Mutational analysis of a minibinder against phosphohistidine phosphatase SixA

The target was phosphohistidine phosphatase SixA from Verrucomicrobiota.

Target sequence: MKLYFLRHGKADWPNWKGADDDRPLTKAGRKEVRMMAKFLVRLKVKPDLVLTSPLPRAAQTAAIAAEELGLKCLEEKSLAPDFGMAELKRLQKKHADKCLMLVGHEEDFSRVIAGLTKNEIKLAKAGVALVELKEPDSGKLRWLFPPKFSRVVSRFSG

Starting binder sequence: MEETQEERYERLQDKLFDVVEKVVDKDPSEETFDKILKYSVIADSAIMSGNEEEFEKELEELKKQ

Folding the sequences together gives this model.
């Protein structure tokens, strides 16, 4: 079974005055996420369902990805910061037999990926990793693409 | 001072991206572009699995495109 991990896009606002959890994607962040989603379409990435952290930057990332992939997107509170292996197992059980794309946060995703695959990685903002599960709690890290790879799709079409 | 696994992944991915960018700059056909993407995925997978021989093989296939 395939799991896709998508880290939310850029949300770095120099003079943000609201609660930190409420930071939305920047304009550049939205553009980068859309280019990454188009890259995923070109790679023929086909999850059944997009699940997202409720934090605005994650939900906005998930909405863009789901739009480009032609998929439903659902909020899952357990994808908020402090997402771990227990939360992953519950999501897999709740969405049994579905190939999932999870949208959320570092360093939660790197810790979960290390637990599943023994790969020590860091996932860039708007970056995507594919884990292929052999068992509910173990699998292989198939690939990891930072957003810079999405530029090749734009360059080819331009 | 030993390279961390994260540093190794970044270094090899930068090497992969540099090759991919160069071959895409040649304005390939749709069919050739699909091959470039396929080899890119295989090469990145080789990075993640620690298969250096396979990575170099796929990198050379990319350069031929």
């Amino acid at each position: 079974m395939k799991l896709y991990f998508l880290r939310h896009g850029k949300a770095d606002w120099p003079n943000w005055k609201g609660a930190d959890d409420d930071r939305p994607l920047t304009k550049a962040g939205r553009k980068e996420v859309r280019m990454m989603a188009k890259f995923l379409v070109r790679l023929k990435v086909k999850p059944d369902l997009v699940l997202t952290s409720p934090l605005p930057r994650a939900a906005q990332t998930a909405a863009i990805a789901a739009e480009e992939l032609g998929l439903k997107c659902l909020e899952e509170k357990s994808l908020a910061p402090d997402f771990g292996m227990a939360e992953l197992k519950r999501l897999q059980k709740k969405h049994a037999d579905k190939c999932l794309m999870l949208v959320g946060h570092e360093e939660d995703f790197s810790r979960v990926i290390a637990g599943l695959t023994k790969n020590e990685i860091k996932l860039a903002k708007a970056g995507v990793a594919l884990v292929e599960l052999k068992e509910p709690d173990s699998g292989k890290l198939r690939w990891l693409f930072p957003p810079k790879f999405s530029r090749v799709v734009s360059r080819f079409s331009g | 001072m030993e390279e961390t696994q994260e540093e190794r992944y970044e270094r090899l991915q930068d090497k992969l991206f540099d090759v991919v960018e160069k071959v895409v700059d040649k304005d390939p056909s749709e069919e050739t572009f699909d091959k470039i993407l396929k080899y890119s995925v295989i090469a990145d997978s080789a990075i993640m699995s620690g298969n250096e021989e396979e990575f170099e093989k796929e990198l050379e296939e990319l350069k031929k495109q």

All structures were computer models, and all effects on binding were predicted from them rather than measured.

With the starting binder as the reference, the first variant changed Gln13 to Met and Phe33 to Ile. Gln13 had hydrogen-bonded to the backbone of target Leu144, and Phe33 had rested against target Arg42, Val152, Val153 and Phe156. The predicted binding verdict was strongly unfavorable. The binder shifted, placing Met13 against target Pro146 and Ile33 against target Phe39, Leu43 and Phe156. The lost hydrogen bond and the altered shape at 33 may both have contributed.

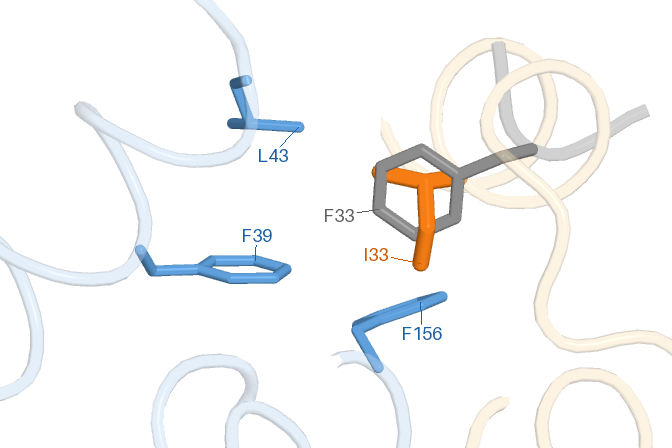
Phe33 to Ile with target Phe39, Leu43 and Phe156, the old binder overlaid on the new pose (old side chain gray, new orange, target residues blue). Dashes in these pictures mark polar contacts in a single prediction; the text follows the consensus of the predictions, so the two can differ.

Phe33 to Ile was next paired with Asp34 to Glu, which lengthened a residue salt-bridged to target Arg42. Predicted target engagement was greatly reduced relative to the reference. No reliable binding pose emerged. Since Glu preserved the charge, suspicion fell on the shared isoleucine, whose branch near the backbone may have fitted poorly.

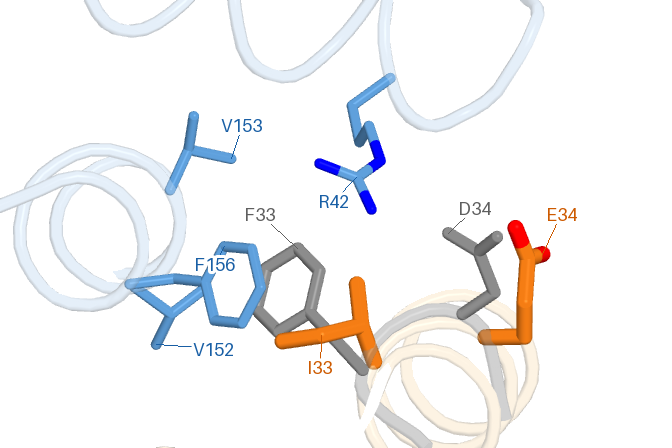
Phe33 to Ile and Asp34 to Glu, overlaid on the reference pose with target Arg42, Val152, Val153 and Phe156.

Another variant combined Asp14 to Glu, Glu21 to Asp, Asp34 to Pro and Asp44 to Thr. Asp14 and Asp34 had paired with target Lys148 and Arg42, respectively, while Glu21 grazed target Arg155. Asp44 had contacted target Trp143 and Phe145 and hydrogen-bonded to the Leu144 backbone. With these mutations included, the binder was predicted to underperform the reference. Glu14 kept its salt bridge and Asp21 gained one to target Arg155, but Pro34 made no stable contact and Thr44 retained only target Trp143. Proline may also have strained the second helix.

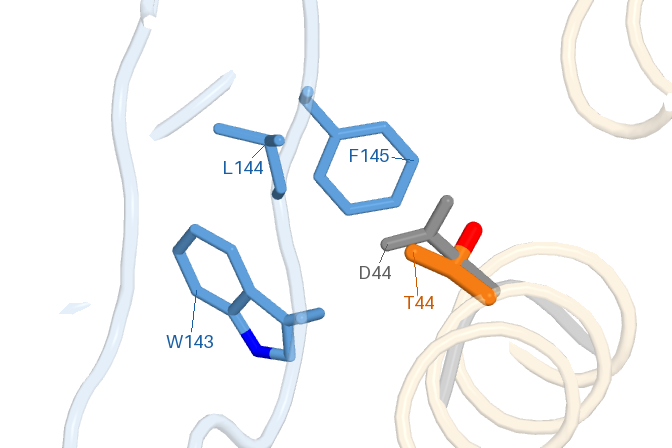
Asp44 to Thr with target Trp143, Leu144 and Phe145.

Asp14 to Met, Leu16 to Lys, Phe17 to Asn and Ser40 to Thr followed. Besides the Asp14 salt bridge, these sites had provided Leu16 and Phe17 packing on target Phe149, Phe17 packing on target Lys148, and a marginal Ser40 contact with target Phe145. When the mutations were introduced, predicted binding declined sharply. The model found no dependable pose, plausibly because polar side chains now faced an aromatic surface.

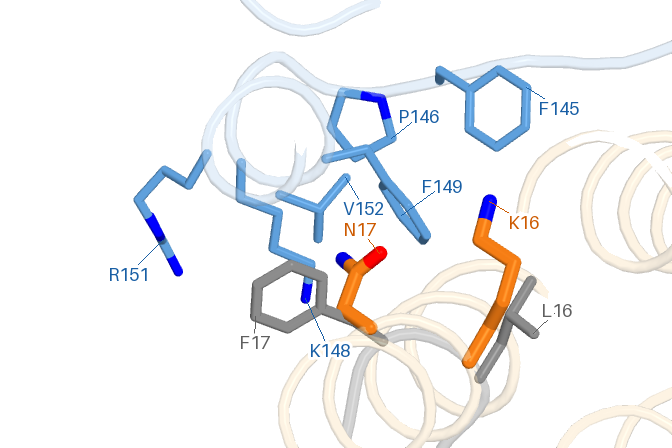
Phe17 to Asn and Leu16 to Lys, overlaid on the reference pose with target residues including Lys148 and Phe149.

Gln13 to Met, Asp14 to Glu and Asp44 to Thr were then joined by Val20 to Ile, at a site that only brushed target Val152. For this combination, the computed verdict was unfavorable. Met13 lay against target Phe145 and Phe149, Ile20 against Phe149 and Thr44 against Phe145, and Glu14 kept its salt bridge. Positions 13 and 44 both lost their hydrogen bonds to target Leu144. The added packing apparently did not compensate, even though binder Tyr9 now bonded to that backbone.

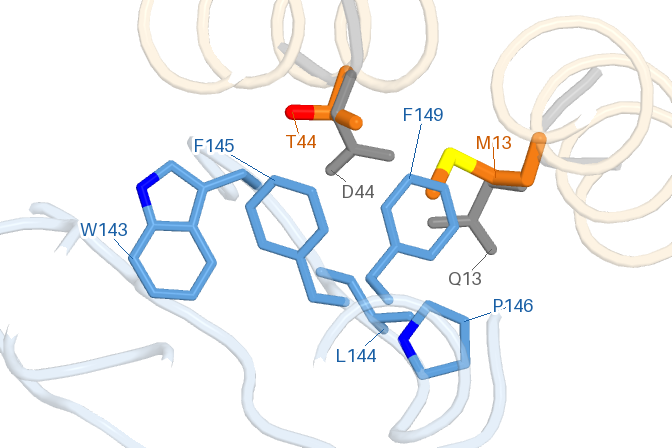
Gln13 to Met and Asp44 to Thr with target Trp143 through Pro146 and Phe149.

Gln13 to Ala was combined with Met48 to Gly. Met48 had covered target Leu141, Trp143 and Leu144 and bonded through its backbone to target Asn119. The predicted effect on engagement was a large reduction. Gly48 kept only the backbone bond, and Ala13 lost its link to target Leu144. Both truncations probably left the target's strand less well held.

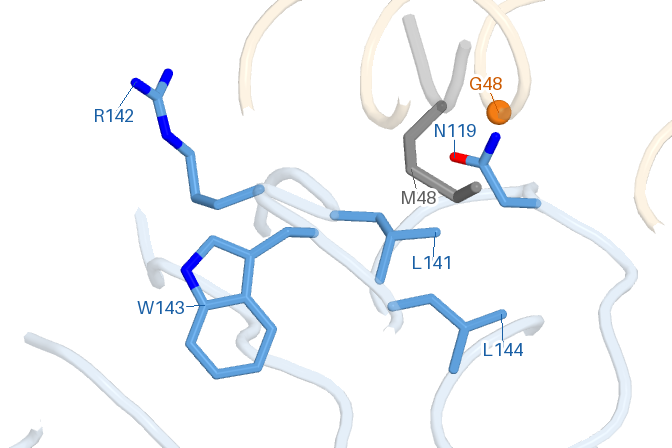
Met48 to Gly with target Asn119 and Leu141 through Leu144.

Pro28 to Tyr and Ser45 to Trp replaced a loop residue resting on target Phe156 and a serine bonded to the backbone of target Arg142. Carrying both, the binder was expected to fall far short of the reference. Tyr28 kept its packing and bonded to the target Arg155 backbone. Trp45 spread over target Lys140, Leu141 and Arg142 without the serine's hydrogen bond. Binder Met48 lost target Trp143 and Leu144, suggesting crowding by the nearby tryptophan.

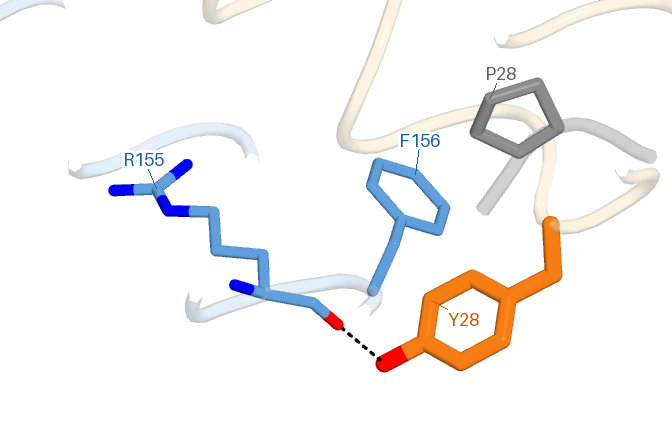
Pro28 to Tyr with target Arg155 and Phe156.

The next variant carried Glu6 to Met, Val20 to Ala, Phe33 to Met and Asp44 to Asn. Glu6 had lain against target Lys122, and the other three had made the contacts already described. When these entered the reference, predicted binding held about steady, and they were not retained. Met33 and Asn44 reproduced their predecessors' contacts, including the hydrogen bond to target Leu144. Met6 added target Ile121, and Ala20 remained peripheral. Position 33 thus seemed not to need a ring, nor position 44 a charge.

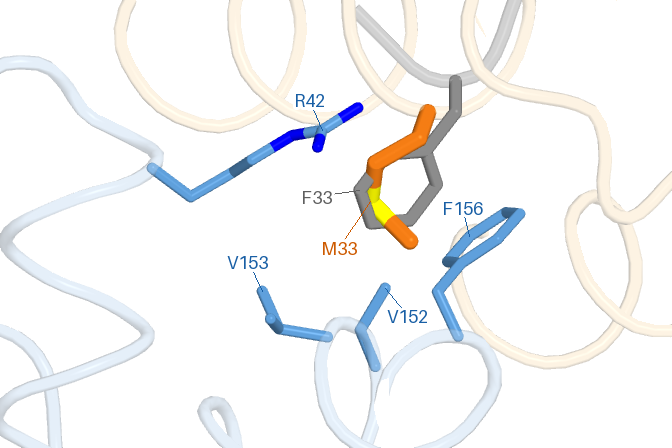
Phe33 to Met with target Arg42, Val152, Val153 and Phe156.

Glu6 to Asp, Asp14 to Asn, Asp25 to Ile and Glu30 to Leu altered four acidic residues. The last three had formed salt bridges with target Lys148, Arg155 and Arg42, respectively. The modelled verdict was very unfavorable. Asp6 gained a hydrogen bond to the target Lys122 backbone, Asn14 hydrogen-bonded to target Lys148, and Ile25 and Leu30 packed on target Arg155 and Phe156. These neutral contacts were probably poor substitutes for charge pairing on so basic a surface.

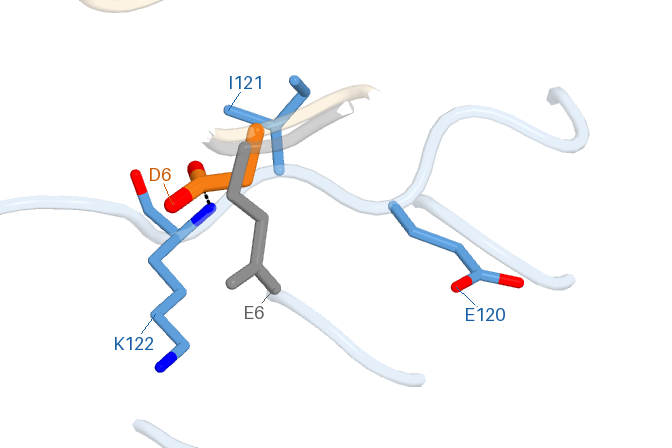
Glu6 to Asp with target Glu120, Ile121 and Lys122.

Phe17 to Val and Phe33 to Gln replaced the rings lying against target Phe149 and Phe156, respectively. Predicted engagement fell far below that of the reference. No credible pose was obtained. The smaller valine and polar glutamine probably both removed hydrophobic coverage of the target's helix.

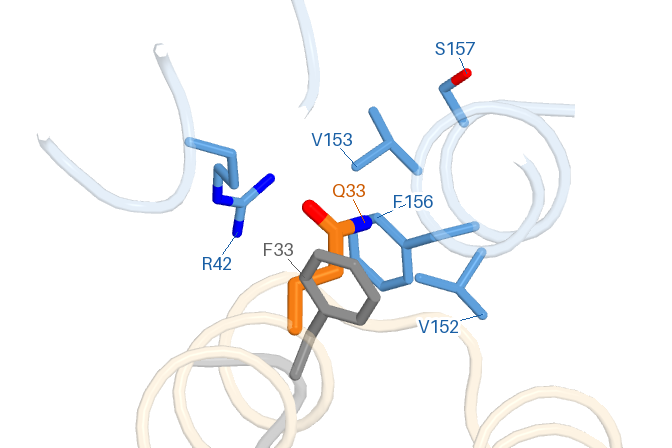
Phe33 to Gln, overlaid on the reference pose with target residues including Arg42, Val152, Val153 and Phe156.

Asp25 to Arg and Asp44 to Gly changed the partners of target Arg155 and of the Trp143 to Phe145 stretch. With this pair present, the binder was predicted to perform far worse than the reference. Arg25 put a positive charge beside target Arg155, and Gly44 merely skimmed target Arg142 and Trp143. Repulsion and the lost hydrogen bond to target Leu144 were both likely causes.

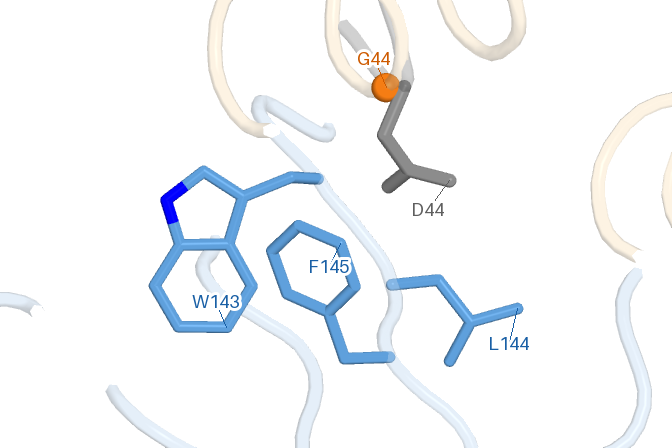
Asp44 to Gly with target Trp143, Leu144 and Phe145.

A further variant combined Tyr9 to Asp, Leu16 to Gln, Phe17 to Tyr and Met48 to Arg. Tyr9 had hydrogen-bonded to target Asn119 and packed on Ile121, while the others had covered target Phe149 or the strand around Trp143. On their introduction, computed binding dropped steeply. The binder could not be placed with confidence. Every mutation added polarity at a packing site, which may explain the loss without identifying a single cause.

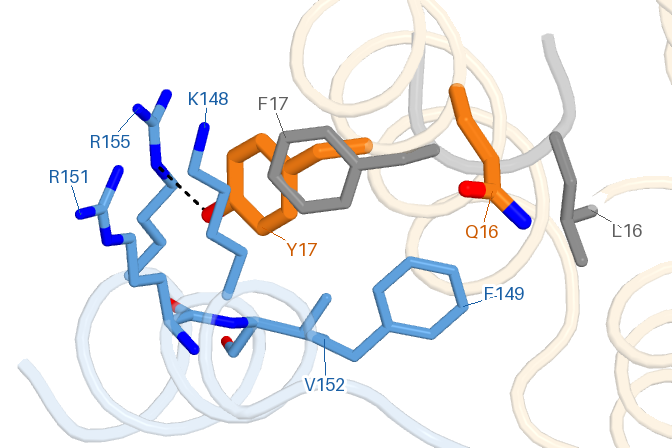
Phe17 to Tyr and Leu16 to Gln with target Lys148, Phe149, Arg151, Val152 and Arg155.

Phe17 to Met, Glu30 to Ile, Asp34 to Leu and Val41 to Ile were tested together. Glu30 and Asp34 had both paired with target Arg42, and Val41 had contacted target Trp143 and Phe145. The predicted verdict was markedly unfavorable. Met17 kept the phenylalanine's partners, but the pose shifted, with Ile30 on target Leu43 and Phe156 and Ile41 on target Leu141, Arg142 and Trp143. Leu34 made only glancing contacts. Losing both salt bridges may have let the second helix slip.

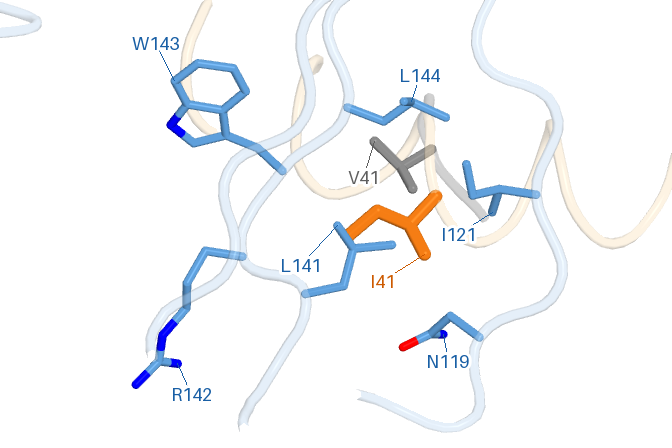
Val41 to Ile with target residues including Leu141, Arg142 and Trp143, the old binder overlaid on the new pose.

Leu16 to Phe and Glu21 to Asp changed a residue packed on target Phe149 and one at the fringe of target Arg155. The computed effect on engagement was a large decrease. Phe16 still met target Phe149, and Asp21 again formed a salt bridge, so the local contacts did not explain the result. Elsewhere, binder Tyr9 lost target Asn119 and Ile121, and binder Val24 lost target Val152, possibly because the larger ring disturbed the first helix.

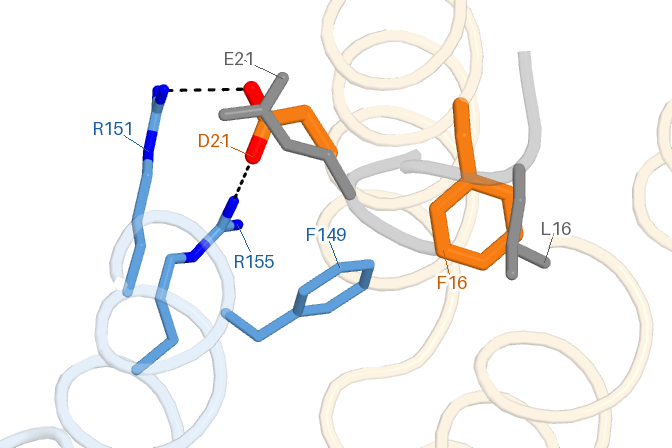
Glu21 to Asp and Leu16 to Phe with target Phe149, Arg151 and Arg155.

Glu21 to Met and Ser40 to Val replaced residues that had scarcely reached target Arg155 and Phe145, respectively. With both included, the binder was predicted to outbind the reference, and it became the new reference. Met21 lay across target Arg151, Val152 and Arg155, and Val40 packed on target Phe145. Arginine has a nonpolar stem that methionine can cover, so the gain probably came from turning marginal polar contacts into hydrophobic ones. The two contributions were not separated.

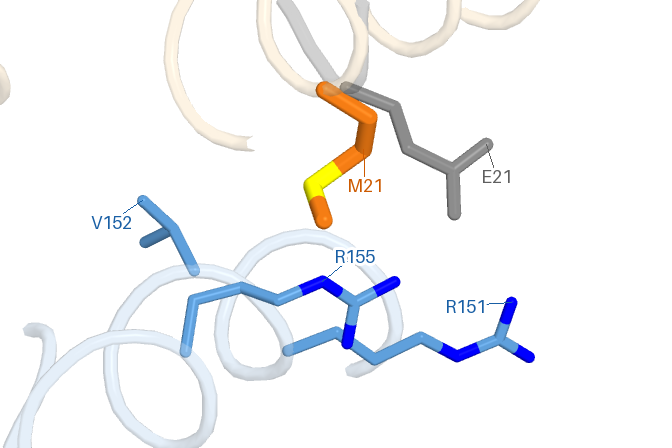
Glu21 to Met with target Arg151, Val152 and Arg155.

This reference received Leu16 to Met, Phe17 to Trp, Leu37 to Pro and Asp44 to Glu. Leu37 had contacted target Leu43, and the others had engaged target Phe149 or the strand around Leu144. When they were introduced, predicted binding deteriorated severely. No trustworthy pose remained. A proline within the helix and larger side chains at 17 and 44 were all plausible causes.

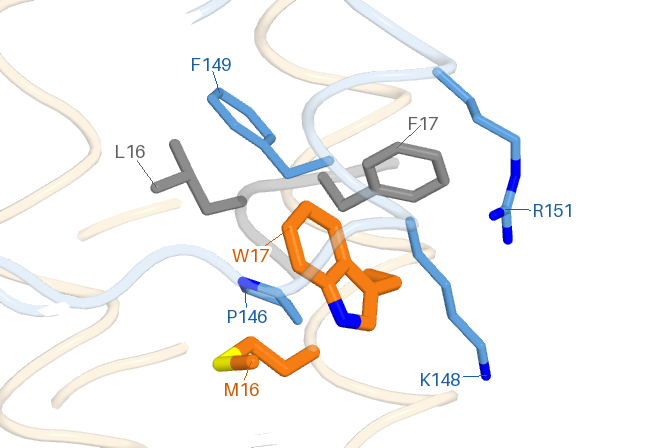
Phe17 to Trp and Leu16 to Met with target Pro146, Lys148, Phe149 and Arg151.

Gln5 to Tyr, Phe33 to Leu, Ser45 to Thr and Ser49 to Ala came next. Gln5 and Ser45 had bonded to the backbones of target Glu120 and Arg142, respectively. Phe33 had contacted target Phe39, Arg42, Val152 and Phe156, and Ser49 had no stable partner. The predicted verdict was favorable, and all four mutations were carried into the reference. Tyr5 traded its predecessor's contacts for packing on target Asn119 and Ile121, and Leu33 exchanged target Phe39 for Val153. Thr45 kept the hydrogen bond and added packing, while Ala49 stayed unengaged. No single mutation could be credited, but leucine, like methionine, seemed to suit position 33 better than isoleucine, which branches closer to the backbone.

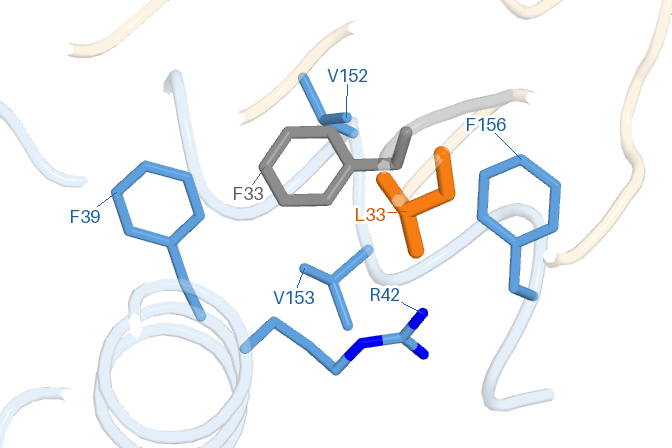
Phe33 to Leu with target Phe39, Arg42, Val152, Val153 and Phe156.

Glu30 to Lys and Thr45 to Val then changed the salt-bridge partner of target Arg42 and the hydroxyl-bearing residue bonded to target Arg142. Predicted engagement was much reduced relative to the reference, which was kept. Lys30 brought like charge close to target Arg42, and Val45 lost the hydrogen bond and most of its contact. Because valine resembles threonine in shape, the hydroxyl probably mattered, although charge reversal could also explain the decline.

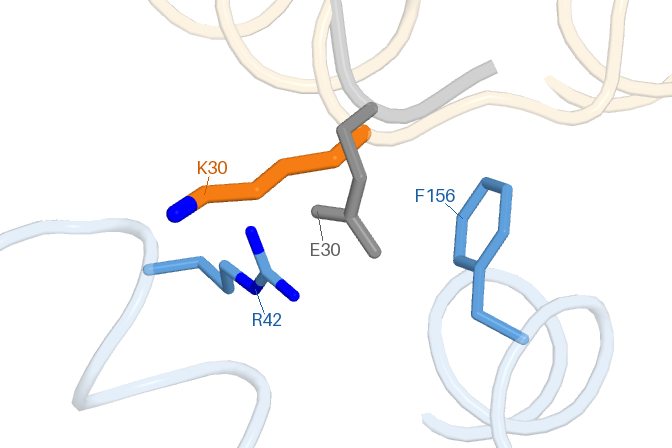
Glu30 to Lys with target Arg42 and Phe156.

The best design therefore carried Gln5 to Tyr, Glu21 to Met, Phe33 to Leu, Ser40 to Val, Ser45 to Thr and Ser49 to Ala. It had a confidently modelled interface and was predicted to bind better than the starting binder.

Final binder sequence: MEETYEERYERLQDKLFDVVMKVVDKDPSEETLDKILKYVVIADTAIMAGNEEEFEKELEELKKQ

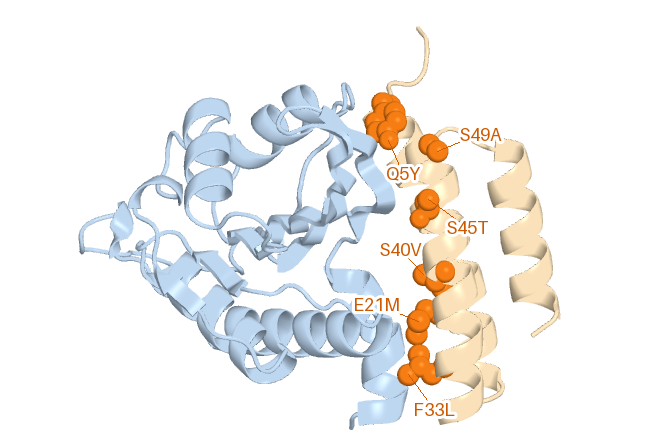
The final complex, with the target pale blue, the binder pale orange and side chains differing from the start as orange spheres.

Overall, the predictions favored hydrophobic coverage of the target helix bearing Phe149, Val152 and Phe156, supplied by binder Leu16, Phe17, Met21, Val24 and Leu33. They also favored binder Val40 on target Phe145, Met48 across target Leu141 to Leu144, and Tyr5 and Tyr9 near target Ile121. The target's exposed strand backbone appeared to need polar partners: Gln13, Asp or Asn at 44, and a small hydroxyl-bearing residue at 45. Its basic residues were best matched by binder acids, with Asp14 facing Lys148, Asp25 facing Arg155, and Glu30 and Asp34 facing Arg42.

The predictions argued against neutralizing or reversing those charges, placing proline in the second helix, or truncating positions 44 and 48. They also disfavored isoleucine or glutamine at 33 and the tested replacements of Leu16 and Phe17. Because mutations were always made in groups, these preferences remained inferences about individual positions.